# Fitting a minibinder to a mixed polar and nonpolar β-sheet surface

The site on this bacterial IrrE N-terminal-like domain-containing protein sets aromatic and aliphatic side chains among acidic and basic ones, across β-strands and their neighboring loops. A binder has to cover nonpolar surface without stranding polar groups away from water or pressing like charges together. The effects on binding described here are estimated from modeled structures, and neither the structures nor the effects have been tested experimentally.

Target sequence: MTRSGYYKEMRALALSKRTEHNVQTSSLNLRTIRRLYKSEKIRIDPWDLKGSRVRAAYFCDNDDNSVMVNSNLPREPKLFALVHELKHHYVDRPSILKGLHTCGAYNENEMVEIGAEVFSAEFIYPEAEMRDLANRLGITSSSCTPTKVVEFKRSCLAIVSYKFIVKRFEWFGFCEEGHFKHEQFQKLEESLYGLPIYKQAWFQRYRARRKSSPSRFRP

Starting minibinder, 92 residues: MSELEKAIEEKAEELRKEYGPEAVIVLDGPIVEVTVNGFKLVARISKVDGKLKPEILEPIEDDYIDAKLNKNFDKAQILLNKLIWKVRKALE

Modelled complex:
């Protein structure tokens, strides 16, 4: 099987599994992926691994399936990591049980790991939906600017990072690989749209006041 | 030997058979030394709030910058986590 054929199958599987589990882009989050994991009988074990680039790992034997996830991951990378390991559960479990694959996320088979990335991208945000939003925002190969990437992220309902969006836009041909390598999208977003609520001074004071006023006992 | 240390010994032996010479696992009670392709990771496994928790003893934090550049650090951490997964199941 060619690499191209394998990746096409991974995308098709992602869409099939979305249908099977009634997954919608706008409702896919950490709560709903944990629910999906429960229905698939896969245990989630969060671990605090200092200094680690390890995001997650899938372990299985004949009786059990488990995913260990780095508890220090932000929401968007954590969701991506959980979907990445879900591909190993759906596709690679027979090979793992036979001893053909030894270490989860750091499997040396490049095609298998890129296949998990392809599956994850399509599962979280189908290409058709992503292209449709990009089209409505006027994003093309001649108009894929940092500001448009920020606009896209703020408009989409998927829980995805700027890195996710840029990588998908590279795949779509809207920009060359590495075009945004040095872009600081979070800073750009703040300059265009202001600080997010959790960084705003009034919210910080609100949170501090609520914590320092025992409600309440607050009878 | 504690129940925890006994389980660690048992599951480390399973992993040695599964991985062969690619990975070397050396035990000193609850301390586990995992070496993958010459990269050494040392951790203490303890029970905290009913859960098994690794504490990395080597590499030390000052060396993390160089360790992060080495894929074998990642492989050693995955092997350590697989050991912990097997041990937890044995104790449950």
């Amino acid at each position: 099987m060619t690499r191209s054929g394998y990746y096409k199958e991974m995308r098709a599987l992602a869409l099939s599994k979305r249908t099977e589990h009634n997954v919608q882009t706008s409702s896919l989050n950490l709560r709903t992926i944990r629910r999906l994991y429960k229905s698939e009988k896969i245990r989630i074990d969060p671990w605090d691994l200092k200094g680690s680039r390890v995001r997650a790992a899938y372990f299985c034997d004949n009786d059990d399936n488990s995913v260990m996830v780095n508890s220090n991951l932000p929401r968007e990378p954590k969701l991506f990591a959980l979907v990445h390991e879900l591909k190993h559960h759906y596709v690679d479990r027979p090979s793992i049980l036979k001893g053909l694959h030894t270490c989860g996320a750091y499997n040396e088979n490049e095609m298998v790991e890129i296949g998990a990335e392809v599956f994850s991208a399509e599962f979280i945000y189908p290409e058709a939906e992503m292209r449709d939003l990009a089209n409505r925002l006027g994003i093309t190969s001649s108009s894929c600017t940092p500001t448009k990437v920020v606009e896209f992220k703020r408009s989409c309902l998927a829980i995805v990072s700027y890195k996710f969006i840029v990588k998908r836009f590279e795949w779509f041909g809207f920009c060359e690989e590495g075009h945004f390598k040095h872009e600081q999208f979070q800073k750009l977003e703040e300059s265009l749209y202001g600080l997010p609520i959790y960084k705003q001074a009034w919210f910080q004071r609100y949170r501090a006041r609520r914590k320092s006023s025992p409600s309440r006992f607050r009878p | 030997m504690s129940e925890l240390e006994k389980a660690i010994e048992e599951k480390a032996e399973e992993l040695r058979k599964e991985y062969g010479p690619e990975a070397v696992i050396v035990l000193d009670g609850p301390i586990v030394e995992v070496t993958v392709n010459g990269f050494k990771l040392v951790a203490r496994i303890s029970k905290v709030d009913g859960k098994l928790k690794p504490e990395i003893l080597e590499p030390i934090e000052d060396d993390y910058i160089d360790a992060k550049l080495n894929k074998n650090f990642d492989k050693a951490q995955i092997l350590l986590n697989k050991l912990i997964w097997k041990v937890r199941k044995a104790l449950e």

Each trial mutates the reference, meaning the best design so far, and is compared with it. All mutations are in the binder.

## Trial 1: P54R

Binder Pro54, in strand 4, rests against target Trp47 and Leu49. Checked in silico, P54R looks like an upgrade and becomes the reference.

Arg54 keeps only the Trp47 contact, and the binder shifts. Its Trp85 gains a hydrogen bond to target Asp64, its Ile78 reaches target Ala57, and some loop contacts are exchanged or lost. The benefit may come from this reseating more than from arginine itself.

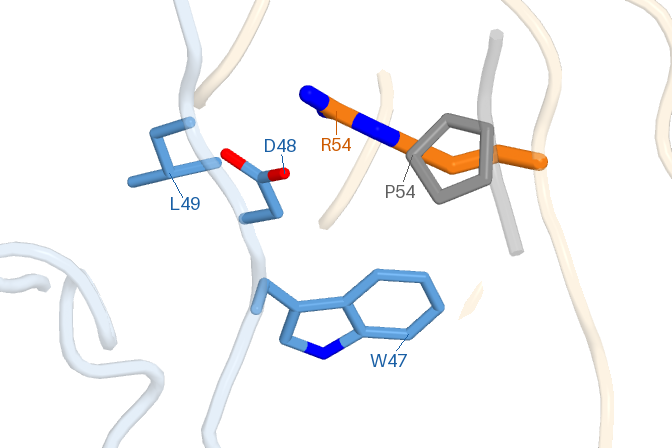
P54R, with the old side chain in gray, the new one in orange, and target Trp47, Asp48 and Leu49 in blue. The close-ups each come from a single predicted structure, whose polar contacts are dashed; the text follows the consensus of the predictions, so the two can differ.

## Trial 2: D74G+K82S+R88Q

In binder helix 3, Asp74 hydrogen-bonds to target Ser52 and the Arg53 backbone, Lys82 lies against target Phe59, and Arg88 sits beside the like-charged target Arg43. The D74G+K82S+R88Q variant is predicted to lose much of its affinity and is dropped.

No reliable bound structure emerges. Lost contacts and a helix loosened by glycine are plausible causes, but the mutations cannot be separated.

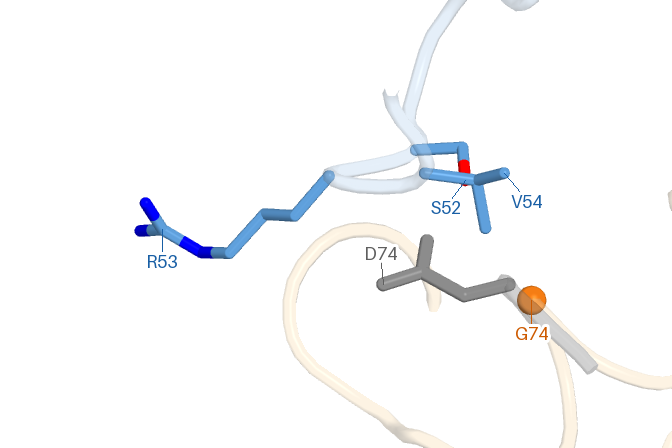
D74G beside target Ser52, Arg53 and Val54.

## Trial 3: W85F

Binder Trp85, in helix 3, covers target Phe59, Cys60, Asp61 and Ser66 and hydrogen-bonds to Asp64. Carrying W85F, the binder underperforms the reference in predicted binding, so tryptophan stays.

Phenylalanine packs against the same residues but cannot bond to target Asp64, and several contacts elsewhere lapse. The indole's larger face and NH donor probably both contribute.

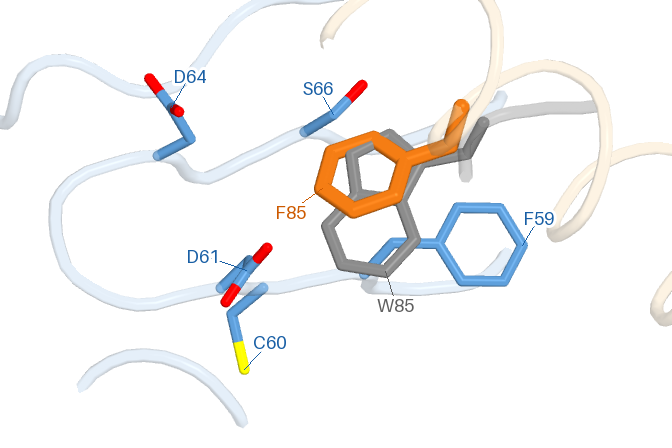
W85F among target Phe59, Cys60, Asp61, Asp64 and Ser66.

## Trial 4: T35M+W85L

Binder Thr35, in strand 2, makes no lasting target contact, while Trp85 spans the patch around target Phe59. On this prediction, T35M+W85L would make binding far weaker, and the reference stands.

The complex cannot be modeled with confidence. Leucine is the likelier cause, since it offers neither an aromatic face nor a donor, though T35M may contribute.

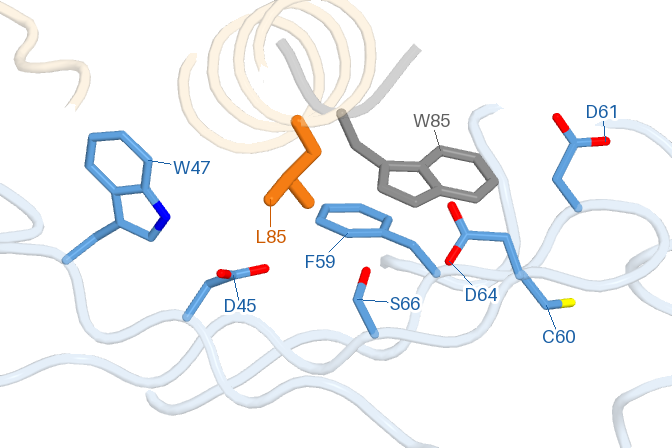
W85L with target residues including Trp47, Phe59 and Asp64.

## Trial 5: E61D+Y64R+D74Q

In binder helix 2, Glu61 grazes target Lys50 and Tyr64 has no steady partner. Binder Asp74 engages the target's Ser52–Val54 loop. If E61D+Y64R+D74Q is made, the design is expected to bind about equally well, so it is not adopted.

Neither new helix 2 residue holds onto the target. Gln74 loses the hydrogen bonds but still leans on target Arg53 and Val54, suggesting that those bonds are dispensable here.

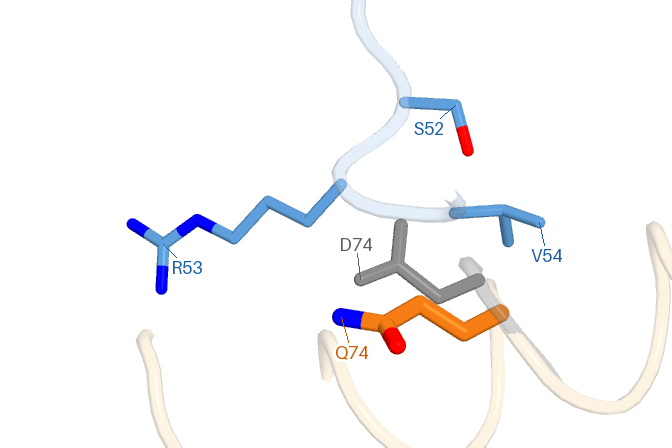
D74Q beside target Ser52, Arg53 and Val54.

## Trial 6: L52V+N70Q+I84Q

Binder Ile84, in helix 3, packs against target Trp47, which Leu52 in strand 4 only brushes. Binder loop residue Asn70 just reaches target Arg53. Placed in the reference, L52V+N70Q+I84Q shifts computed binding unfavorably and is discarded.

Gln70 settles against target Arg53, but neither Val52 nor Gln84 keeps a steady contact. Uncovering target Trp47 may be the main cost, alongside a lost salt bridge from binder Lys75 to target Glu108.

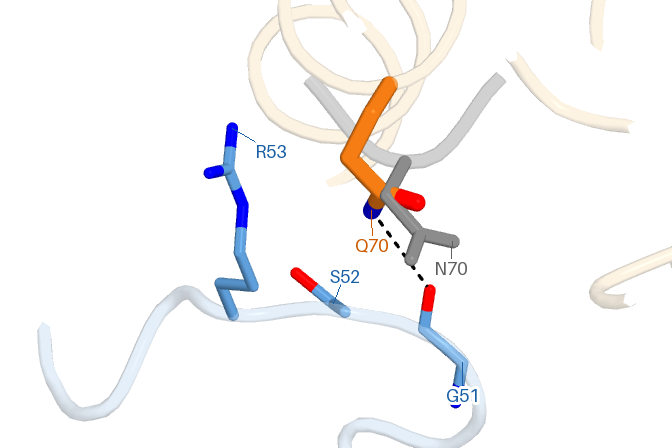
N70Q near target Gly51, Ser52 and Arg53.

## Trial 7: A23I+N81M

Binder Ala23 lies in a loop with no steady target contact. Asn81, in binder helix 3, holds a polar amide against target Trp47, Phe59 and Met68. The A23I+N81M variant gains predicted affinity and becomes the reference.

Met81 keeps those neighbors and adds target Leu49, while Ile23 remains unengaged. A flexible thioether probably suits this greasy patch better than an amide that must shed water, although the trial does not isolate N81M.

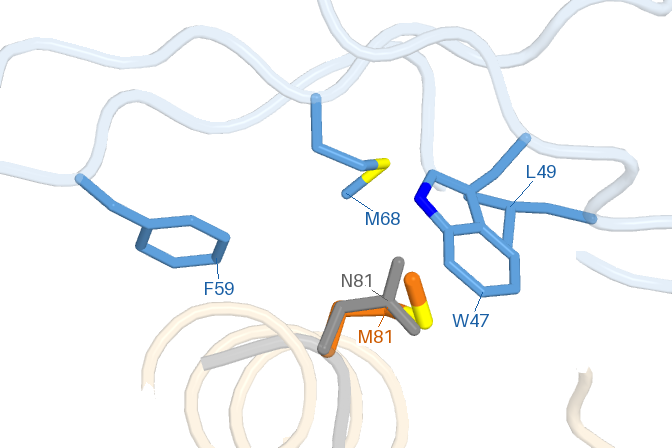
N81M among target Trp47, Leu49, Phe59 and Met68.

## Trial 8: W85R

Binder Trp85 now hydrogen-bonds to target Asp64 and Ser66 while covering Phe59, Cys60 and Asp61. With W85R, the binder falls short of the reference in modeled binding, and tryptophan is retained.

Arginine forms salt bridges with target Asp61 and Asp64, bonds to Ser66 and still touches Phe59, but packs less broadly. The charge pairs apparently cannot repay the loss of the indole's fit.

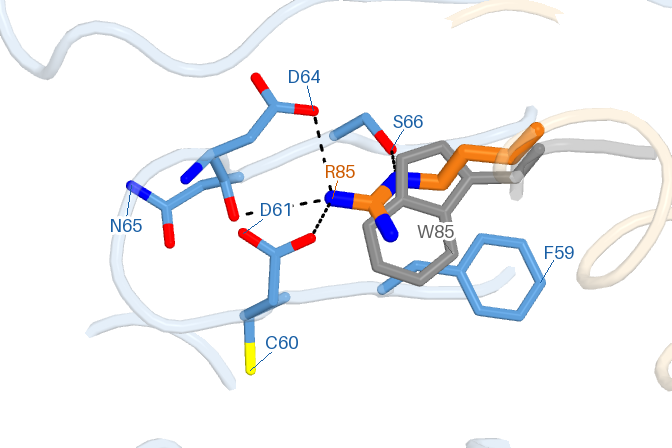
W85R with target residues including Phe59, Asp61, Asp64 and Ser66.

## Trial 9: L52W+L69Y+W85Q

Binder Leu52 skims target Trp47, Leu69 in helix 2 skims target Arg53, and Trp85 covers the target's Phe59 patch. Binding is predicted to be much weaker with L52W+L69Y+W85Q, so none is kept.

Trp52 meets target Trp47 more fully, and Tyr69 stays marginal. Gln85 hydrogen-bonds to target Asp45 and Ser66 but packs only against Phe59. Polar bonds again seem a poor substitute for the ring, though the other mutations may share the blame.

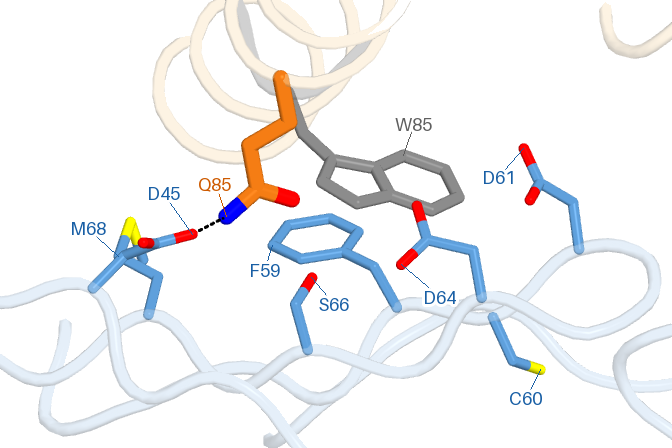
W85Q with target residues including Asp45, Phe59 and Ser66.

## Trial 10: L52F

Binder Leu52 makes only glancing contact with target Trp47. If L52F is made, the design should bind about as well by this prediction, and leucine stays.

Phenylalanine lies against target Trp47, but binder Lys68 loses its packing with target Gly51, as does Met81 with target Leu49. These changes may cancel, or each may matter little.

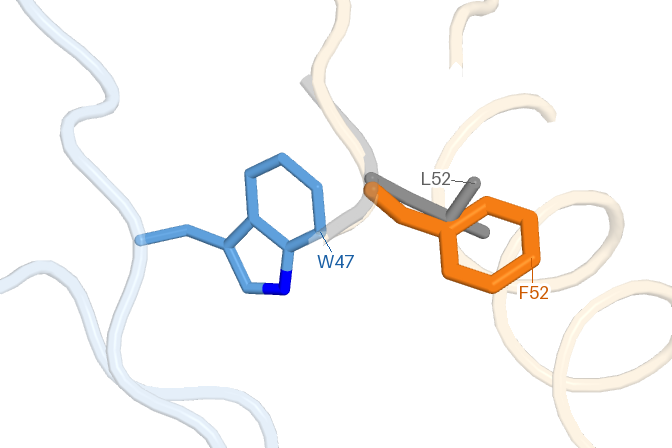
L52F next to target Trp47.

## Trial 11: Y19F

Binder Tyr19, in helix 1, has no persistent target contact in the current reference. Introducing Y19F leaves computed binding about where it was, and the mutation is not kept.

Phe19 touches target Thr102, while binder Trp85 loses its packing against target Ser66. The tyrosine hydroxyl appears to contribute little.

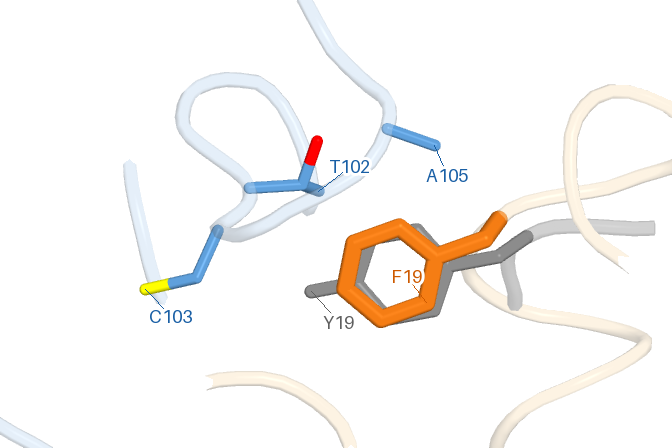
Y19F near target Thr102, Cys103 and Ala105.

## Trial 12: M81V+W85M+R88K

Along binder helix 3, Met81 touches target Trp47, Leu49, Phe59 and Met68, Trp85 covers the adjoining patch, and Arg88 pairs with target Asp45 beside Arg43. Checked in silico, M81V+W85M+R88K looks like a downgrade and is set aside.

Val81 reaches only target Trp47 and Met68. Met85 contacts target Asp45, Trp47 and Phe59 without the indole's hydrogen bonds. Lys88 keeps the salt bridge and clears target Arg43, so the smaller side chains at 81 and 85 are the likelier liabilities.

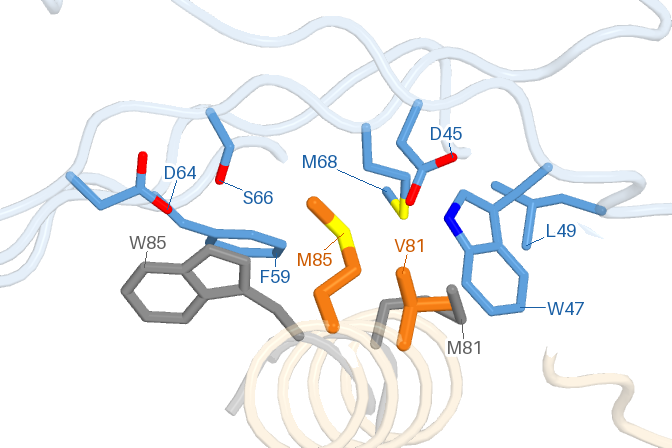
W85M and M81V with target residues including Trp47, Leu49, Phe59 and Met68.

## Trial 13: K82V+K89E

In binder helix 3, Lys82 flanks target Phe59, and Lys89 forms a salt bridge with target Asp61 while touching Asp64. The K82V+K89E variant suffers a large loss of predicted affinity and is rejected.

No trustworthy pose remains to inspect. Glutamate would plausibly repel the target's aspartates, and β-branched valine may weaken the helix or its packing.

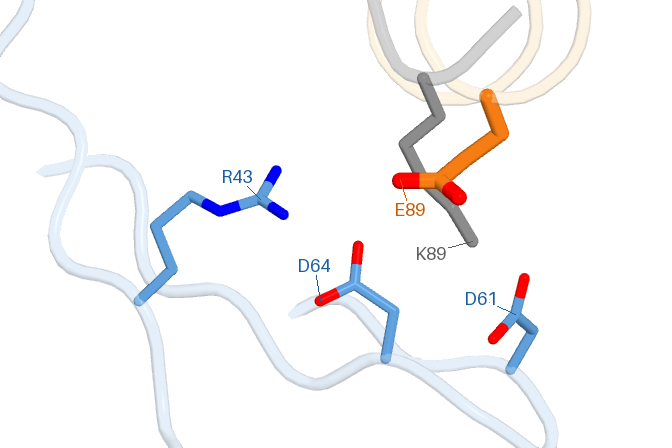
K89E with target Arg43, Asp61 and Asp64.

## Trial 14: K68E

Binder Lys68, in helix 2, touches target Gly51 and makes a backbone hydrogen bond to Arg53. The binder carrying K68E roughly matches the reference in predicted binding, so lysine remains.

Glu68 has no stable target contact. Tolerance of both the charge reversal and the lost contacts suggests that this position bears little load.

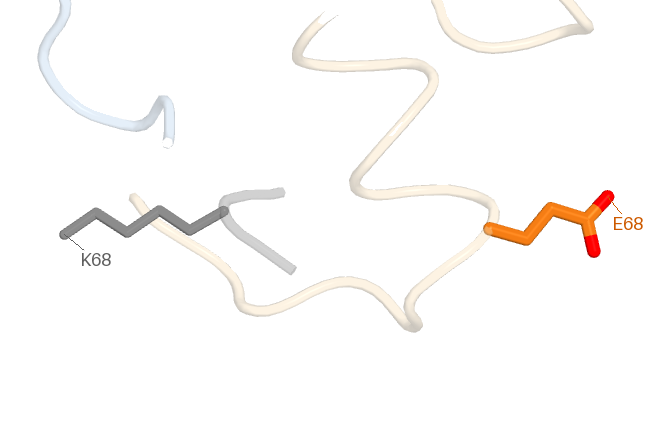
K68E, with the old binder laid onto the new pose and no target residue close enough to draw.

## Trial 15: K71F

Binder Lys71, early in helix 3, has no regular partner on the target. On this prediction, K71F would make binding essentially no different, and the reference is unchanged.

The ring merely grazes target Arg53, probably burying too little surface to matter.

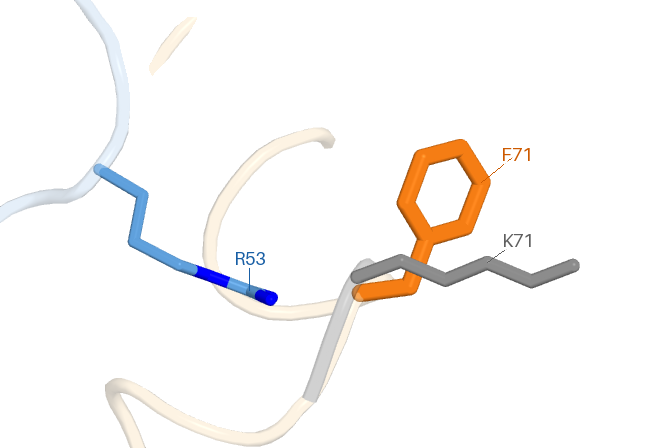
K71F near target Arg53.

## Trial 16: R54Q+N70D+R88K

Binder Arg54 lies on target Trp47 and bonds to the Asp48 backbone, while binder Asn70 has no steady contact. Binder Arg88 pairs with target Asp45 but sits close to Arg43. With R54Q+N70D+R88K, the design is expected to bind better and becomes the reference.

Gln54 keeps the old contacts and adds a hydrogen bond to target Trp47. Asp70 just reaches target Arg53. Lys88 retains the bridge to target Asp45, packs against Trp47 and leaves Arg43. Elsewhere, binder Leu52, Phe73 and Gln77 gain packing, while Met81 and Trp85 lose some. Reduced repulsion and the new hydrogen bond are plausible reasons, but no single mutation can take the credit.

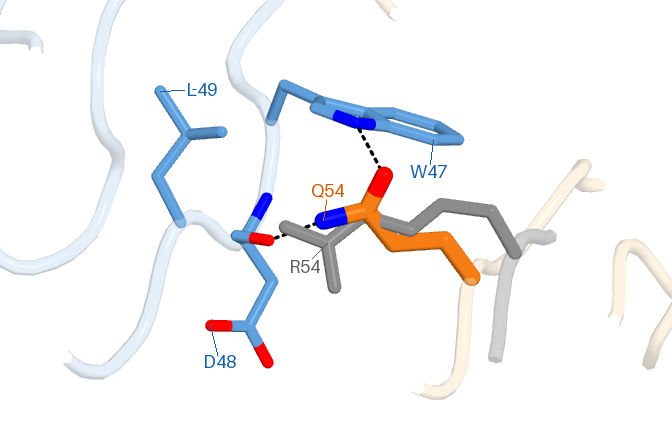
R54Q beside target Trp47, Asp48 and Leu49.

## Trial 17: M81G

Binder Met81 now nestles among target Leu49, Val54, Phe59 and Met68. Placed in the reference, M81G shifts modeled binding unfavorably, and methionine stays.

Glycine scarcely reaches the patch, and binder Leu52 and Gln54 stop packing against target Trp47. This single mutation supports a need for nonpolar bulk at 81, though glycine may also destabilize the helix.

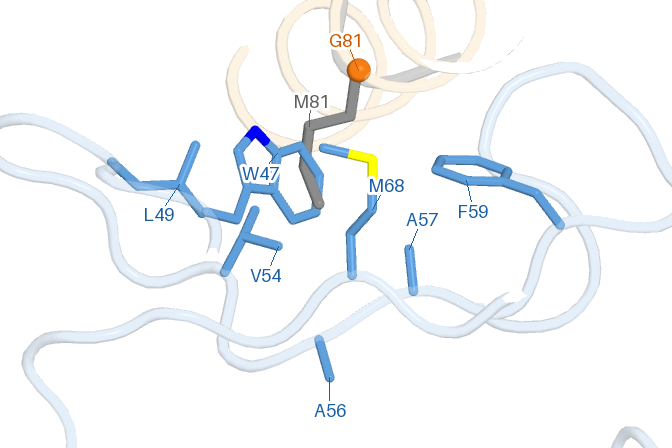
M81G with target residues including Leu49, Val54, Phe59 and Met68.

## Trial 18: Q54R+W85F

Binder Gln54 hydrogen-bonds to target Trp47 and the Asp48 backbone, and binder Trp85 to target Asp64 and Ser66. In silico, Q54R+W85F looks like a downgrade and is not carried forward.

Both replacements keep their packing, and the backbone bond survives, but the bonds to target Trp47, Asp64 and Ser66 disappear. W85F alone is unfavorable in trial 3 and could explain this result, leaving the role of Q54R unresolved.

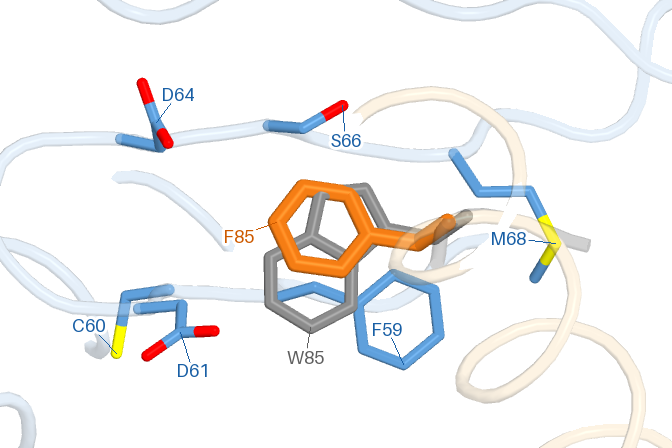
W85F with target residues including Phe59, Asp64 and Ser66.

## The final design and what the target wants

The best design is the reference from trial 16, which differs from the start by A23I+P54Q+N70D+N81M+R88K. It is predicted to bind far better than the start, with a confidently modeled interface.

Final sequence: MSELEKAIEEKAEELRKEYGPEIVIVLDGPIVEVTVNGFKLVARISKVDGKLKQEILEPIEDDYIDAKLDKNFDKAQILLMKLIWKVKKALE

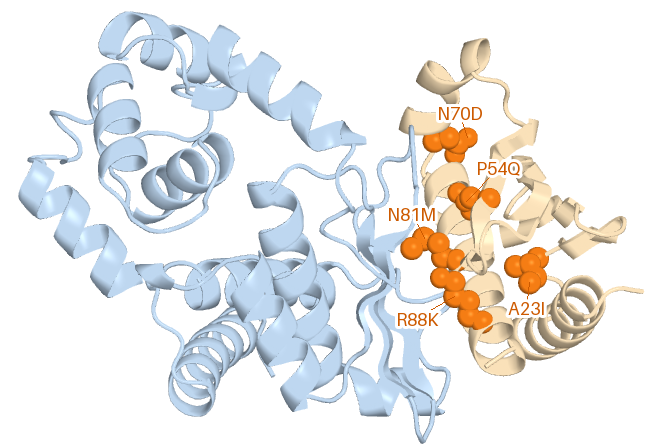
The final complex, with the target in pale blue, the binder in pale orange and the side chains that differ from the start as orange spheres.

The predictions favor an interface carried by binder helix 3. Position 85 prefers tryptophan, which combines broad packing around target Phe59 with hydrogen bonding to Asp64 and Ser66. Position 81 suits a long nonpolar side chain such as methionine, with Ile84 nearby covering target Trp47 and Met68.

Around that core, the evidence comes mostly from combined mutations. The favored binder has lysine at 88 facing target Asp45, lysine at 89 facing target Asp61, and glutamine at 54 bonding to target Trp47 and the Asp48 backbone. It also keeps Lys82 against target Phe59.

The predictions argue against replacing binder Trp85, even to gain salt bridges, and against shrinking Met81. More tentatively, they disfavor glycine at 74, a short side chain at 82, a polar one at 84 and an acid at 89. The single mutations tried at binder positions 19, 52, 68 and 71 leave predicted binding about the same.